User: What chemical problem does a binder face on the tyrosine-protein phosphatase domain of mouse serine/threonine/tyrosine-interacting-like protein 2?

The target sequence is: NEVDEVWPNVFIAEKSVAVNKGRLKRLGITHILNAAHGTGVYTGSEFYTGLEIQYLGVEVDDFPEVDISQHFRKAAEFLDEALLTYRGKVLVSSEMGISRSAVLVVAYLMIFHSMAILEALMTVRRKRAIYPNDGFLKQLRELNEKLME

The starting minibinder is: DIEELDKLVDEIIEEAEGLGAEVFEFVLQLAFEAAKEAVKNPDDPEKQEEALDILEWLSKTSNKVKDNPKVRELLKEFMELVKEIVERLRRR

Predicted complex (target, then binder):
């Protein structure tokens, strides 16, 4: 699917959904986390003017050597605030919706819902067949070790 | 059967040592843990589906180790045993 609800009010989607304003309105999206800001999904807060959507852009490429972990805390906080404070719906997008966006959602589940890496990965995979790149998986393992300390 | 999976995991990791297969080894350990969870929760079909789902991911991460014939055979045995365990749980 081009978009899946992987956690209550959290959607992972490919870019075709993120750029489709009508679809975003029908889904009731209030927040967008663009995990490919400037690196595959070419939007920004100005693209969504008039839709009352809060926007966070994360500028990362989908390569194993890229440090996505520097963005884990801020992305997770954006998701948590959107869900708890705003009682909203969050779309997390990347070009294909399988690696960058998936990793940020998995990190959110680990940080704010105290899931170990296996539980978080499988929670998302039950709803969407995700395939984070090898380096991002290593970075999730590193996060898991830090959280278990 | 969980004991046999544990032995297979150990053997696969030993044979993959030095092949730069850290992600493969991690996904293998996840597959083992998912199989254990399915056995611990025999009435939970989600745990059974999780165990099978990780096998697909494990297969996709095996490219660095597939050229080693011993790893390939041990992995085949591991995957077949997980599938057999899930089949038995589903027939209960």
């Amino acid at each position: 699917n081009e978009v899946d609800e992987v956690w209550p009010n959290v959607f992972i989607a490919e870019k075709s959904v993120a750029v489709n304003k009508g679809r975003l309105k029908r889904l009731g999206i209030t927040h967008i986390l663009n995990a490919a800001h400037g690196t595959g999904v070419y939007t920004g807060s100005e693209f969504y003017t008039g839709l009352e959507i809060q926007y966070l852009g994360v500028e990362v490429d989908d390569f194993p050597e890229v440090d996505i972990s520097q963005h884990f805390r801020k992305a997770a906080e954006f998701l948590d605030e959107a869900l708890l404070t705003y009682r909203g719906k969050v779309l997390v997008s990347s070009e294909m919706g399988i690696s960058r966006s998936a990793v940020l959602v998995v990190a959110y589940l680990m940080i704010f819902h105290s899931m170990a890496i296996l539980e978080a990965l499988m929670t998302v995979r039950r709803k969407r067949a995700i395939y984070p790149n090898d380096g991002f998986l290593k970075q999730l393992r590193e996060l898991n070790e830090k959280l278990m300390e | 059967d969980i004991e046999e999976l544990d032995k297979l995991v150990d053997e696969i990791i030993e044979e993959a040592e030095g092949l730069g297969a850290e992600v493969f080894e991690f996904v293998l350990q996840l597959a083992f843990e998912a199989a254990k969870e399915a056995v611990k929760n025999p009435d939970d079909p989600e745990k059974q589906e999780e165990a099978l789902d990780i096998l697909e991911w494990l297969s996709k991460t095996s490219n660095k180790v597939k050229d080693n014939p011993k790893v390939r055979e041990l992995l085949k045995e591991f995957m077949e045993l997980v599938k057999e365990i899930v089949e038995r749980l589903r027939r209960r």

Expert: It must cover greasy side chains, including Leu118, Met122 and Tyr131, while accommodating the positive charges of Arg125, Arg126, Lys138 and Arg141. Residues numbered above 100 are the target's; all others are the binder's, whose second and third helices face the site. Every structure and outcome here is predicted, with no binding measured.

User: The first candidate puts phenylalanine in place of Leu30, valine in place of Glu33 and phenylalanine in place of Trp57. Leu30 rests on Leu118, Glu33 grazes it, and Trp57 contacts Arg125, Tyr131, Pro132 and Leu137. Does it retain less affinity than the start?

Expert: Yes, it is predicted to retain less, and the start remains the running best. No reliable complex emerges, so the swaps cannot be judged separately.

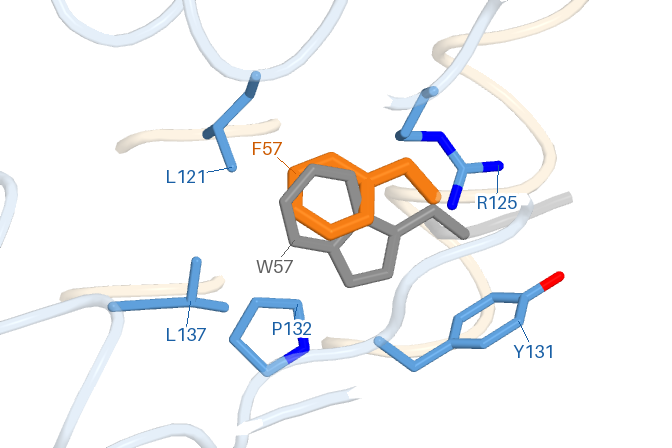
Phenylalanine in place of Trp57 near Arg125, Tyr131 and Pro132, with the old side chain gray, the new orange and target residues blue. In every panel, a dashed line is a polar contact in that particular model; the description keeps to bonds found in a majority of the models.

User: Next is tryptophan in place of Phe26, which lies against Ile117 and Arg141, with lysine in place of Glu46, which skims Arg126. Does it bind better or worse?

Expert: Worse; predicted binding drops, and the binder's placement is uncertain. The larger ring may crowd its neighbours, or lysine may repel Arg126.

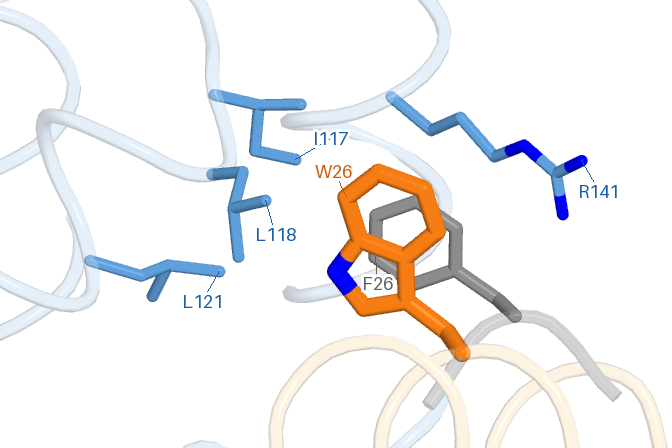
Tryptophan in place of Phe26, beside Ile117 and Arg141.

User: Take valine in place of Ile13, leucine in place of Glu33 and arginine in place of Lys60. Ile13, on the first helix, has no steady target contact; the others brush Leu118 and Tyr131, respectively. Is affinity gained or lost?

Expert: Neither; computed affinity is roughly conserved, so the start stays. Leu33 settles against Leu118 and Arg60 against Tyr131, but Asp53 loses its salt bridge to Arg125, perhaps offsetting those gains.

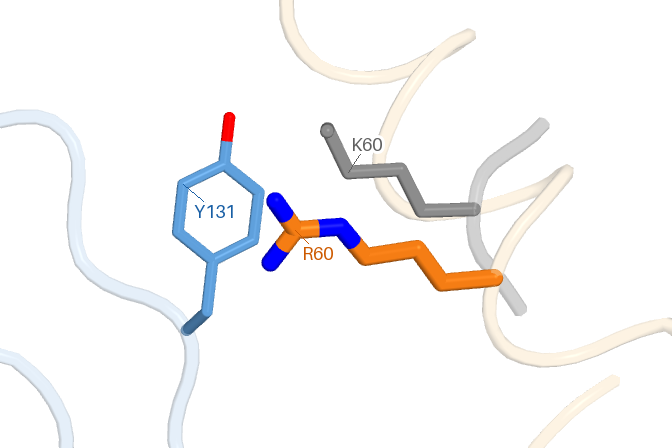
Arginine in place of Lys60, beside Tyr131.

User: Does tryptophan in place of Leu30 alone, at its Leu118 contact, leave less affinity?

Expert: Yes, less is expected, and no dependable binding arrangement appears. The bulky ring probably lacks room there.

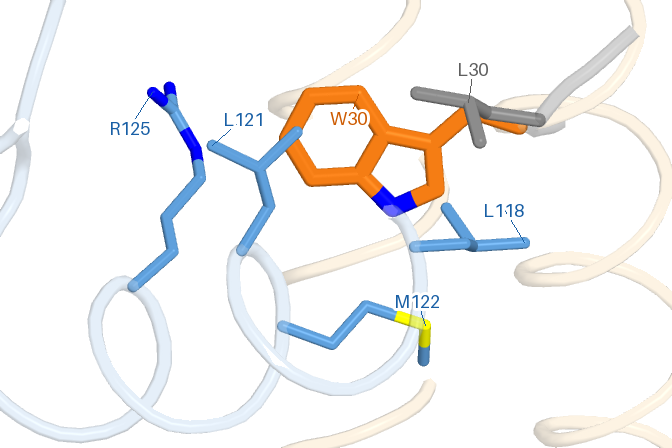
Tryptophan in place of Leu30, near Leu118, Leu121 and Met122.

User: I'm considering ordering asparagine in place of Glu37, which has no steady target contact, with valine in place of Asp53, the salt-bridge partner of Arg125. Better or worse?

Expert: Better; predicted binding improves, making this the running best. Val53 nestles against Met122 and Arg125, while Asn37 grazes Leu118. Glu22 gains a salt bridge to Lys138, and Glu33 and Ile54 meet Leu118, although Leu30 leaves it and Trp57 leaves Arg125 and Leu137. Nonpolar cover for Met122 may outweigh the lost charge pair, but neither swap is tested alone.

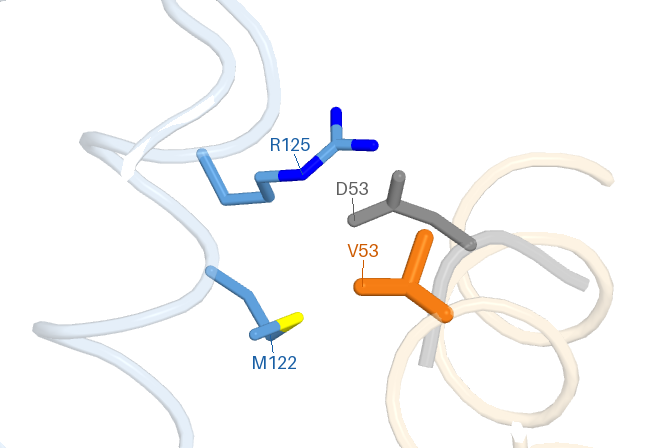
Valine in place of Asp53, beside Met122 and Arg125.

User: Explain whether affinity is gained or lost with serine in place of Glu33, now against Leu118, and arginine in place of Glu46, now salt-bridged to Arg126.

Expert: It loses affinity in the prediction. Ser33 makes no lasting contact, and Arg46 brings positive charge close to Arg126. Lost cover and repulsion could both contribute.

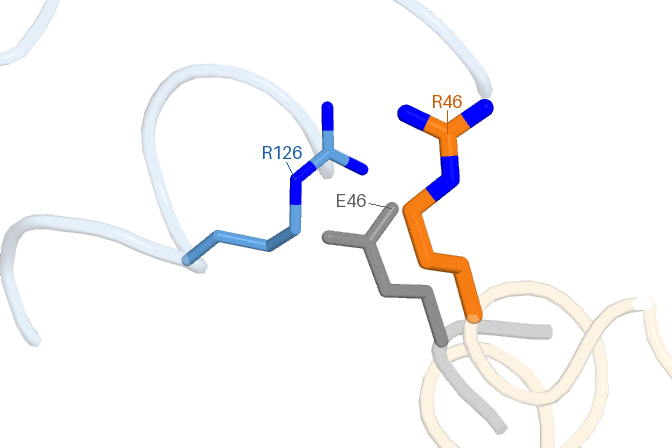
Arginine in place of Glu46, beside Arg126.

User: Glu56 only skims Arg125. Does aspartate in place of Glu56 retain less affinity than the running best?

Expert: Yes, less is predicted. Asp56 still skims Arg125, but neighbouring Trp57 loses Tyr131. Shortening the acid may shift the local fit even though the charge is unchanged.

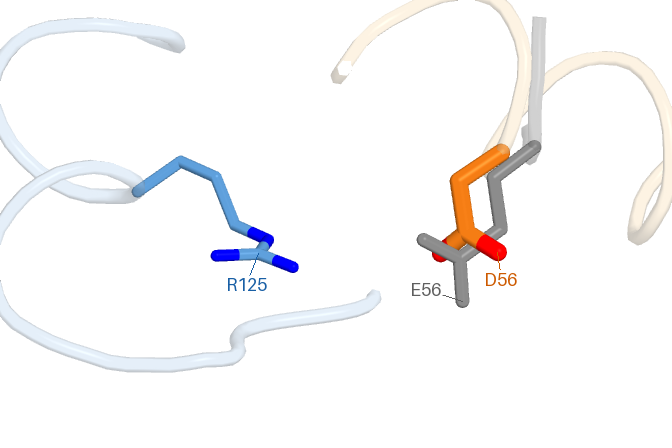
Aspartate in place of Glu56, beside Arg125.

User: Consider leucine in place of Phe26, against Ile117 and Arg141, plus arginine in place of Glu50, which touches Met122 and pairs with Arg126. Does this candidate bind better or worse?

Expert: Far worse; predicted binding drops sharply, with no trustworthy pose. Reversing the charge beside Arg126 is a plausible cause, as is removing the aromatic ring.

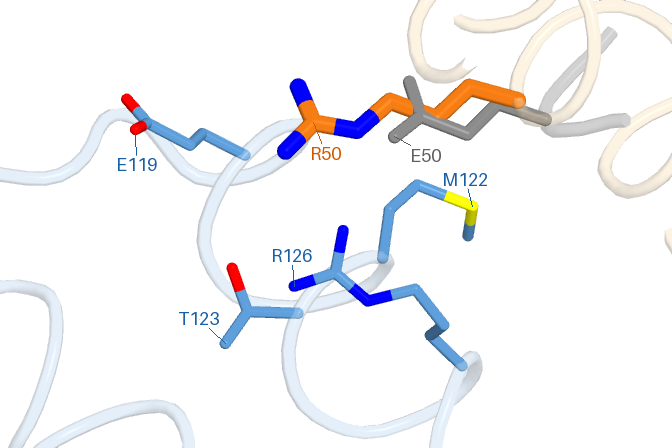
Arginine in place of Glu50, near Glu119, Met122 and Arg126.

User: Does aspartate in place of Glu50, at those same Met122 and Arg126 contacts, gain or lose affinity?

Expert: It gains predicted affinity and becomes the running best. Asp50 keeps both the Met122 contact and the salt bridge, though Lys47 now approaches the like-charged Arg126. A shorter acid may pair with less loss of flexibility, but the contacts alone don't explain the gain.

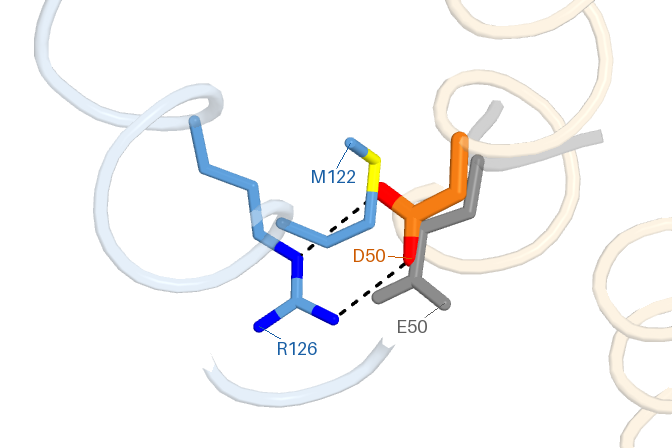
Aspartate in place of Glu50, beside Met122 and Arg126.

User: Ile54 sits against Leu118 and Met122. Is less affinity retained with valine in place of Ile54?

Expert: No, it is modelled to hold more, and is carried forward. Val54 keeps Met122 but gives up Leu118, so the contacts offer no clear reason.

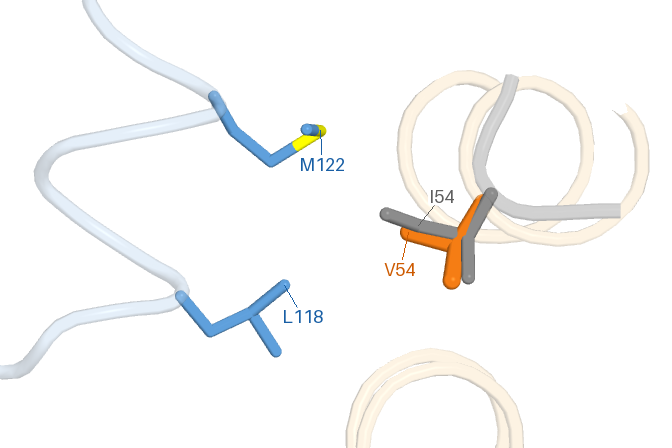
Valine in place of Ile54, near Leu118 and Met122.

User: Suppose I order phenylalanine in place of Glu33, which at this point only brushes Leu118. Better or worse?

Expert: Much worse, by prediction. Phe33 gets no firmer hold on Leu118, and Trp57 loses a contact with Ile130. The rigid ring may disturb how the helices sit.

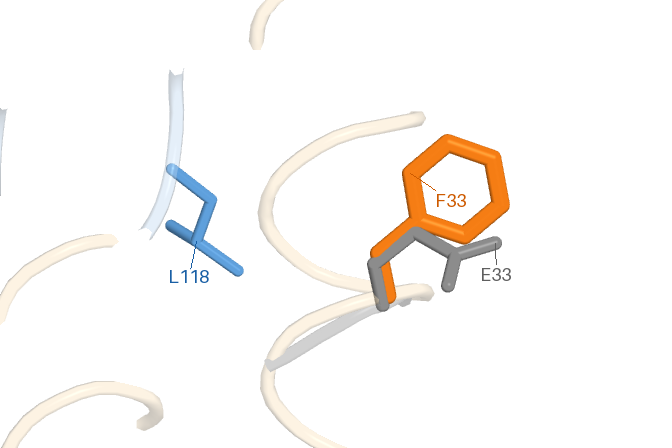
Phenylalanine in place of Glu33, beside Leu118.

User: Is affinity gained or lost with only valine in place of Ile13, away from the interface?

Expert: Neither; expected affinity is about the same, and the running best stands. Valine makes no steady target contact either, which probably explains the indifference.

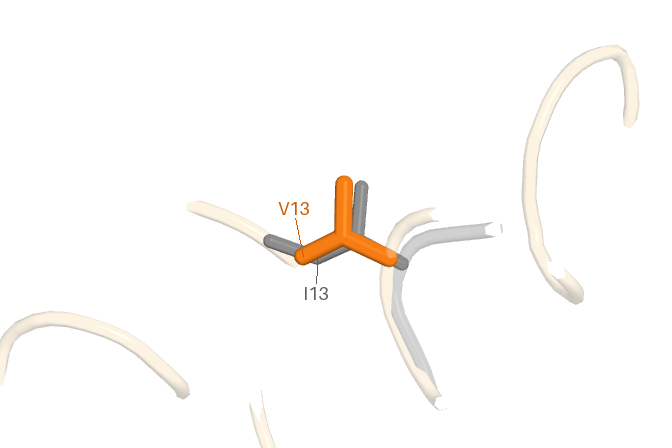
Valine in place of Ile13, with no target residue close enough to draw.

User: Now take serine in place of Asp50, which touches Met122 and pairs with Arg126, and leucine in place of Val53, against Met122 and Arg125. Does it retain less?

Expert: Yes, far less is predicted. Ser50 keeps Met122 but offers Arg126 a hydrogen bond instead of a salt bridge, and Leu53 only grazes Met122 and Arg126. Leu30 regains Leu118, yet Glu22 loses a salt bridge to Arg141 and Trp57 parts from Arg125. Weaker charge pairing and a poorer fit at 53 may both matter.

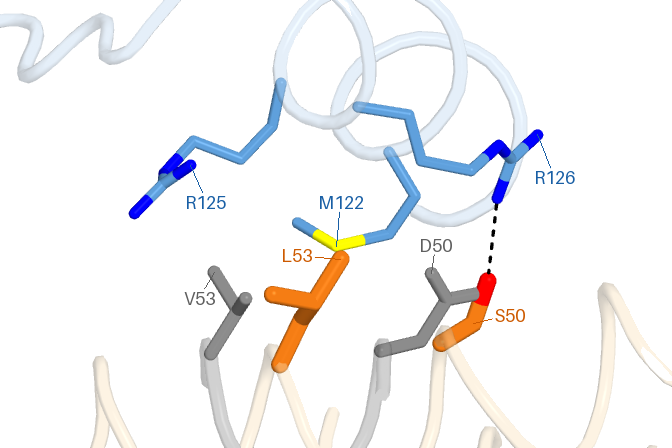
Serine in place of Asp50 and leucine in place of Val53, near Met122, Arg125 and Arg126.

User: Another candidate has valine in place of Ile13, isoleucine in place of Val27 and methionine in place of Val54. Ile13 is clear of the target, Val27 skims Leu137, and Val54 touches Met122. Better or worse?

Expert: Better; computed binding improves, and all three swaps enter the running best. Met54 reaches both Leu118 and Met122, Ile27 still skims Leu137, and Val13 stays clear. Leu30 regains Leu118, while Trp57 trades Met122 and Arg125 for Pro132. Flexible methionine may fit where isoleucine sat less comfortably, though Ile27 could share the credit.

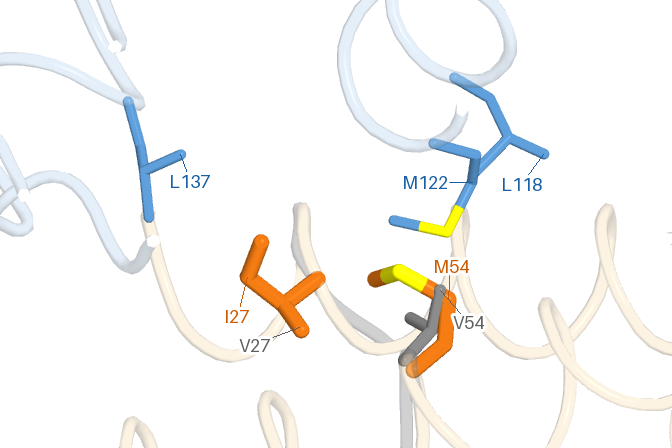
Methionine in place of Val54 and isoleucine in place of Val27, near Leu118, Met122 and Leu137.

User: Explain the effect of isoleucine in place of Glu33, methionine in place of Trp57 and leucine in place of Lys60. Glu33 contacts Leu118; Trp57 lies among Leu121, Ile130, Tyr131 and Pro132; Lys60 rests on Tyr131.

Expert: It loses a great deal of predicted affinity. Ile33 keeps Leu118, Leu60 keeps Tyr131 and adds a backbone hydrogen bond to it, and Val23 gains Leu137. Met57, however, only brushes Met122 and Leu137. Losing the broad ring against the target's loop is the likeliest cause, though it isn't isolated.

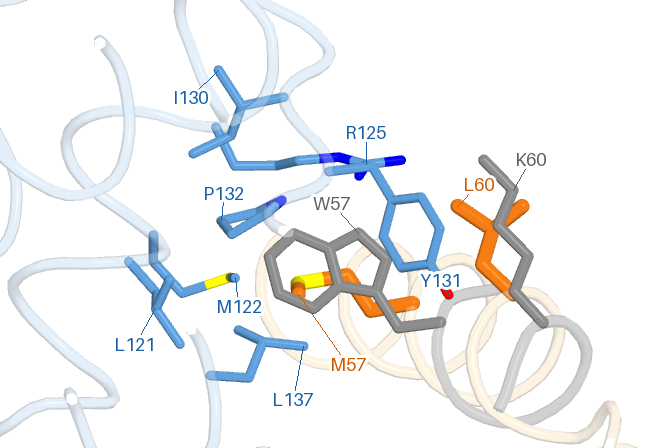
Methionine in place of Trp57 and leucine in place of Lys60, near Leu121, Ile130, Tyr131 and Pro132.

User: What about tyrosine in place of Glu22, salt-bridged to Lys138 and Arg141, with valine in place of Asp50, which touches Met122 and pairs with Arg126 near Glu119? Does it retain less?

Expert: Yes, far less in the prediction, and the complex cannot be modelled reliably. Both swaps remove acids facing positive charges, which probably weakens both ends of the interface.

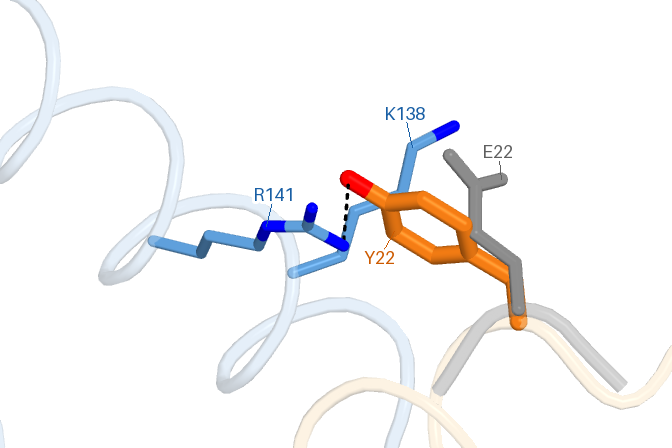
Tyrosine in place of Glu22, beside Lys138 and Arg141.

User: Which design is best overall?

Expert: The one carrying Val13, Ile27, Asn37, Asp50, Val53 and Met54. It is predicted to bind far better than the start, with a confidently modelled interface.

Its sequence is: DIEELDKLVDEIVEEAEGLGAEVFEFILQLAFEAAKNAVKNPDDPEKQEDALVMLEWLSKTSNKVKDNPKVRELLKEFMELVKEIVERLRRR

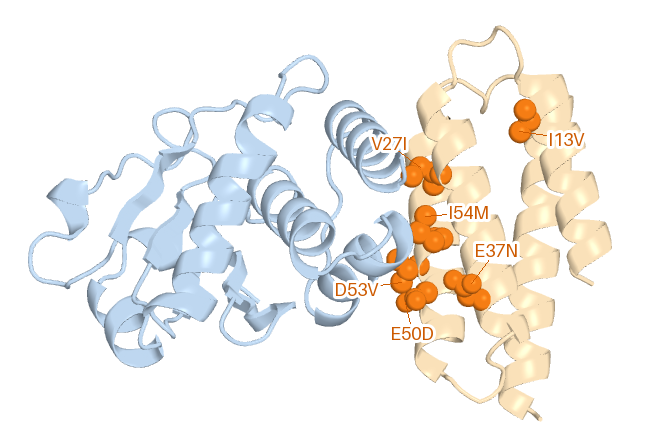
The final complex, with the target pale blue, the binder pale orange and side chains that differ from the start as orange spheres.

User: What does this target want from a binder?

Expert: The predictions favor a closely fitted nonpolar centre bordered by acids. Leu30, Val53 and Met54 cover the Leu118 and Met122 patch, Phe26 meets Ile117 and Arg141, and Trp57 spreads across Leu121 and the Ile130 to Pro132 loop. Around them, Glu22 pairs with Lys138 and Arg141, Glu46 and Asp50 with Arg126, Glu56 with Arg125, and Lys47 with Glu119. Length matters: aspartate is preferred at 50 and glutamate at 56.

The clearest things to avoid are tryptophan at 30 and phenylalanine at 33. The predictions also disfavor positive charge facing Arg126, removing the acids at 22 and 50, and replacing Phe26 or Trp57, although that evidence comes from combined swaps.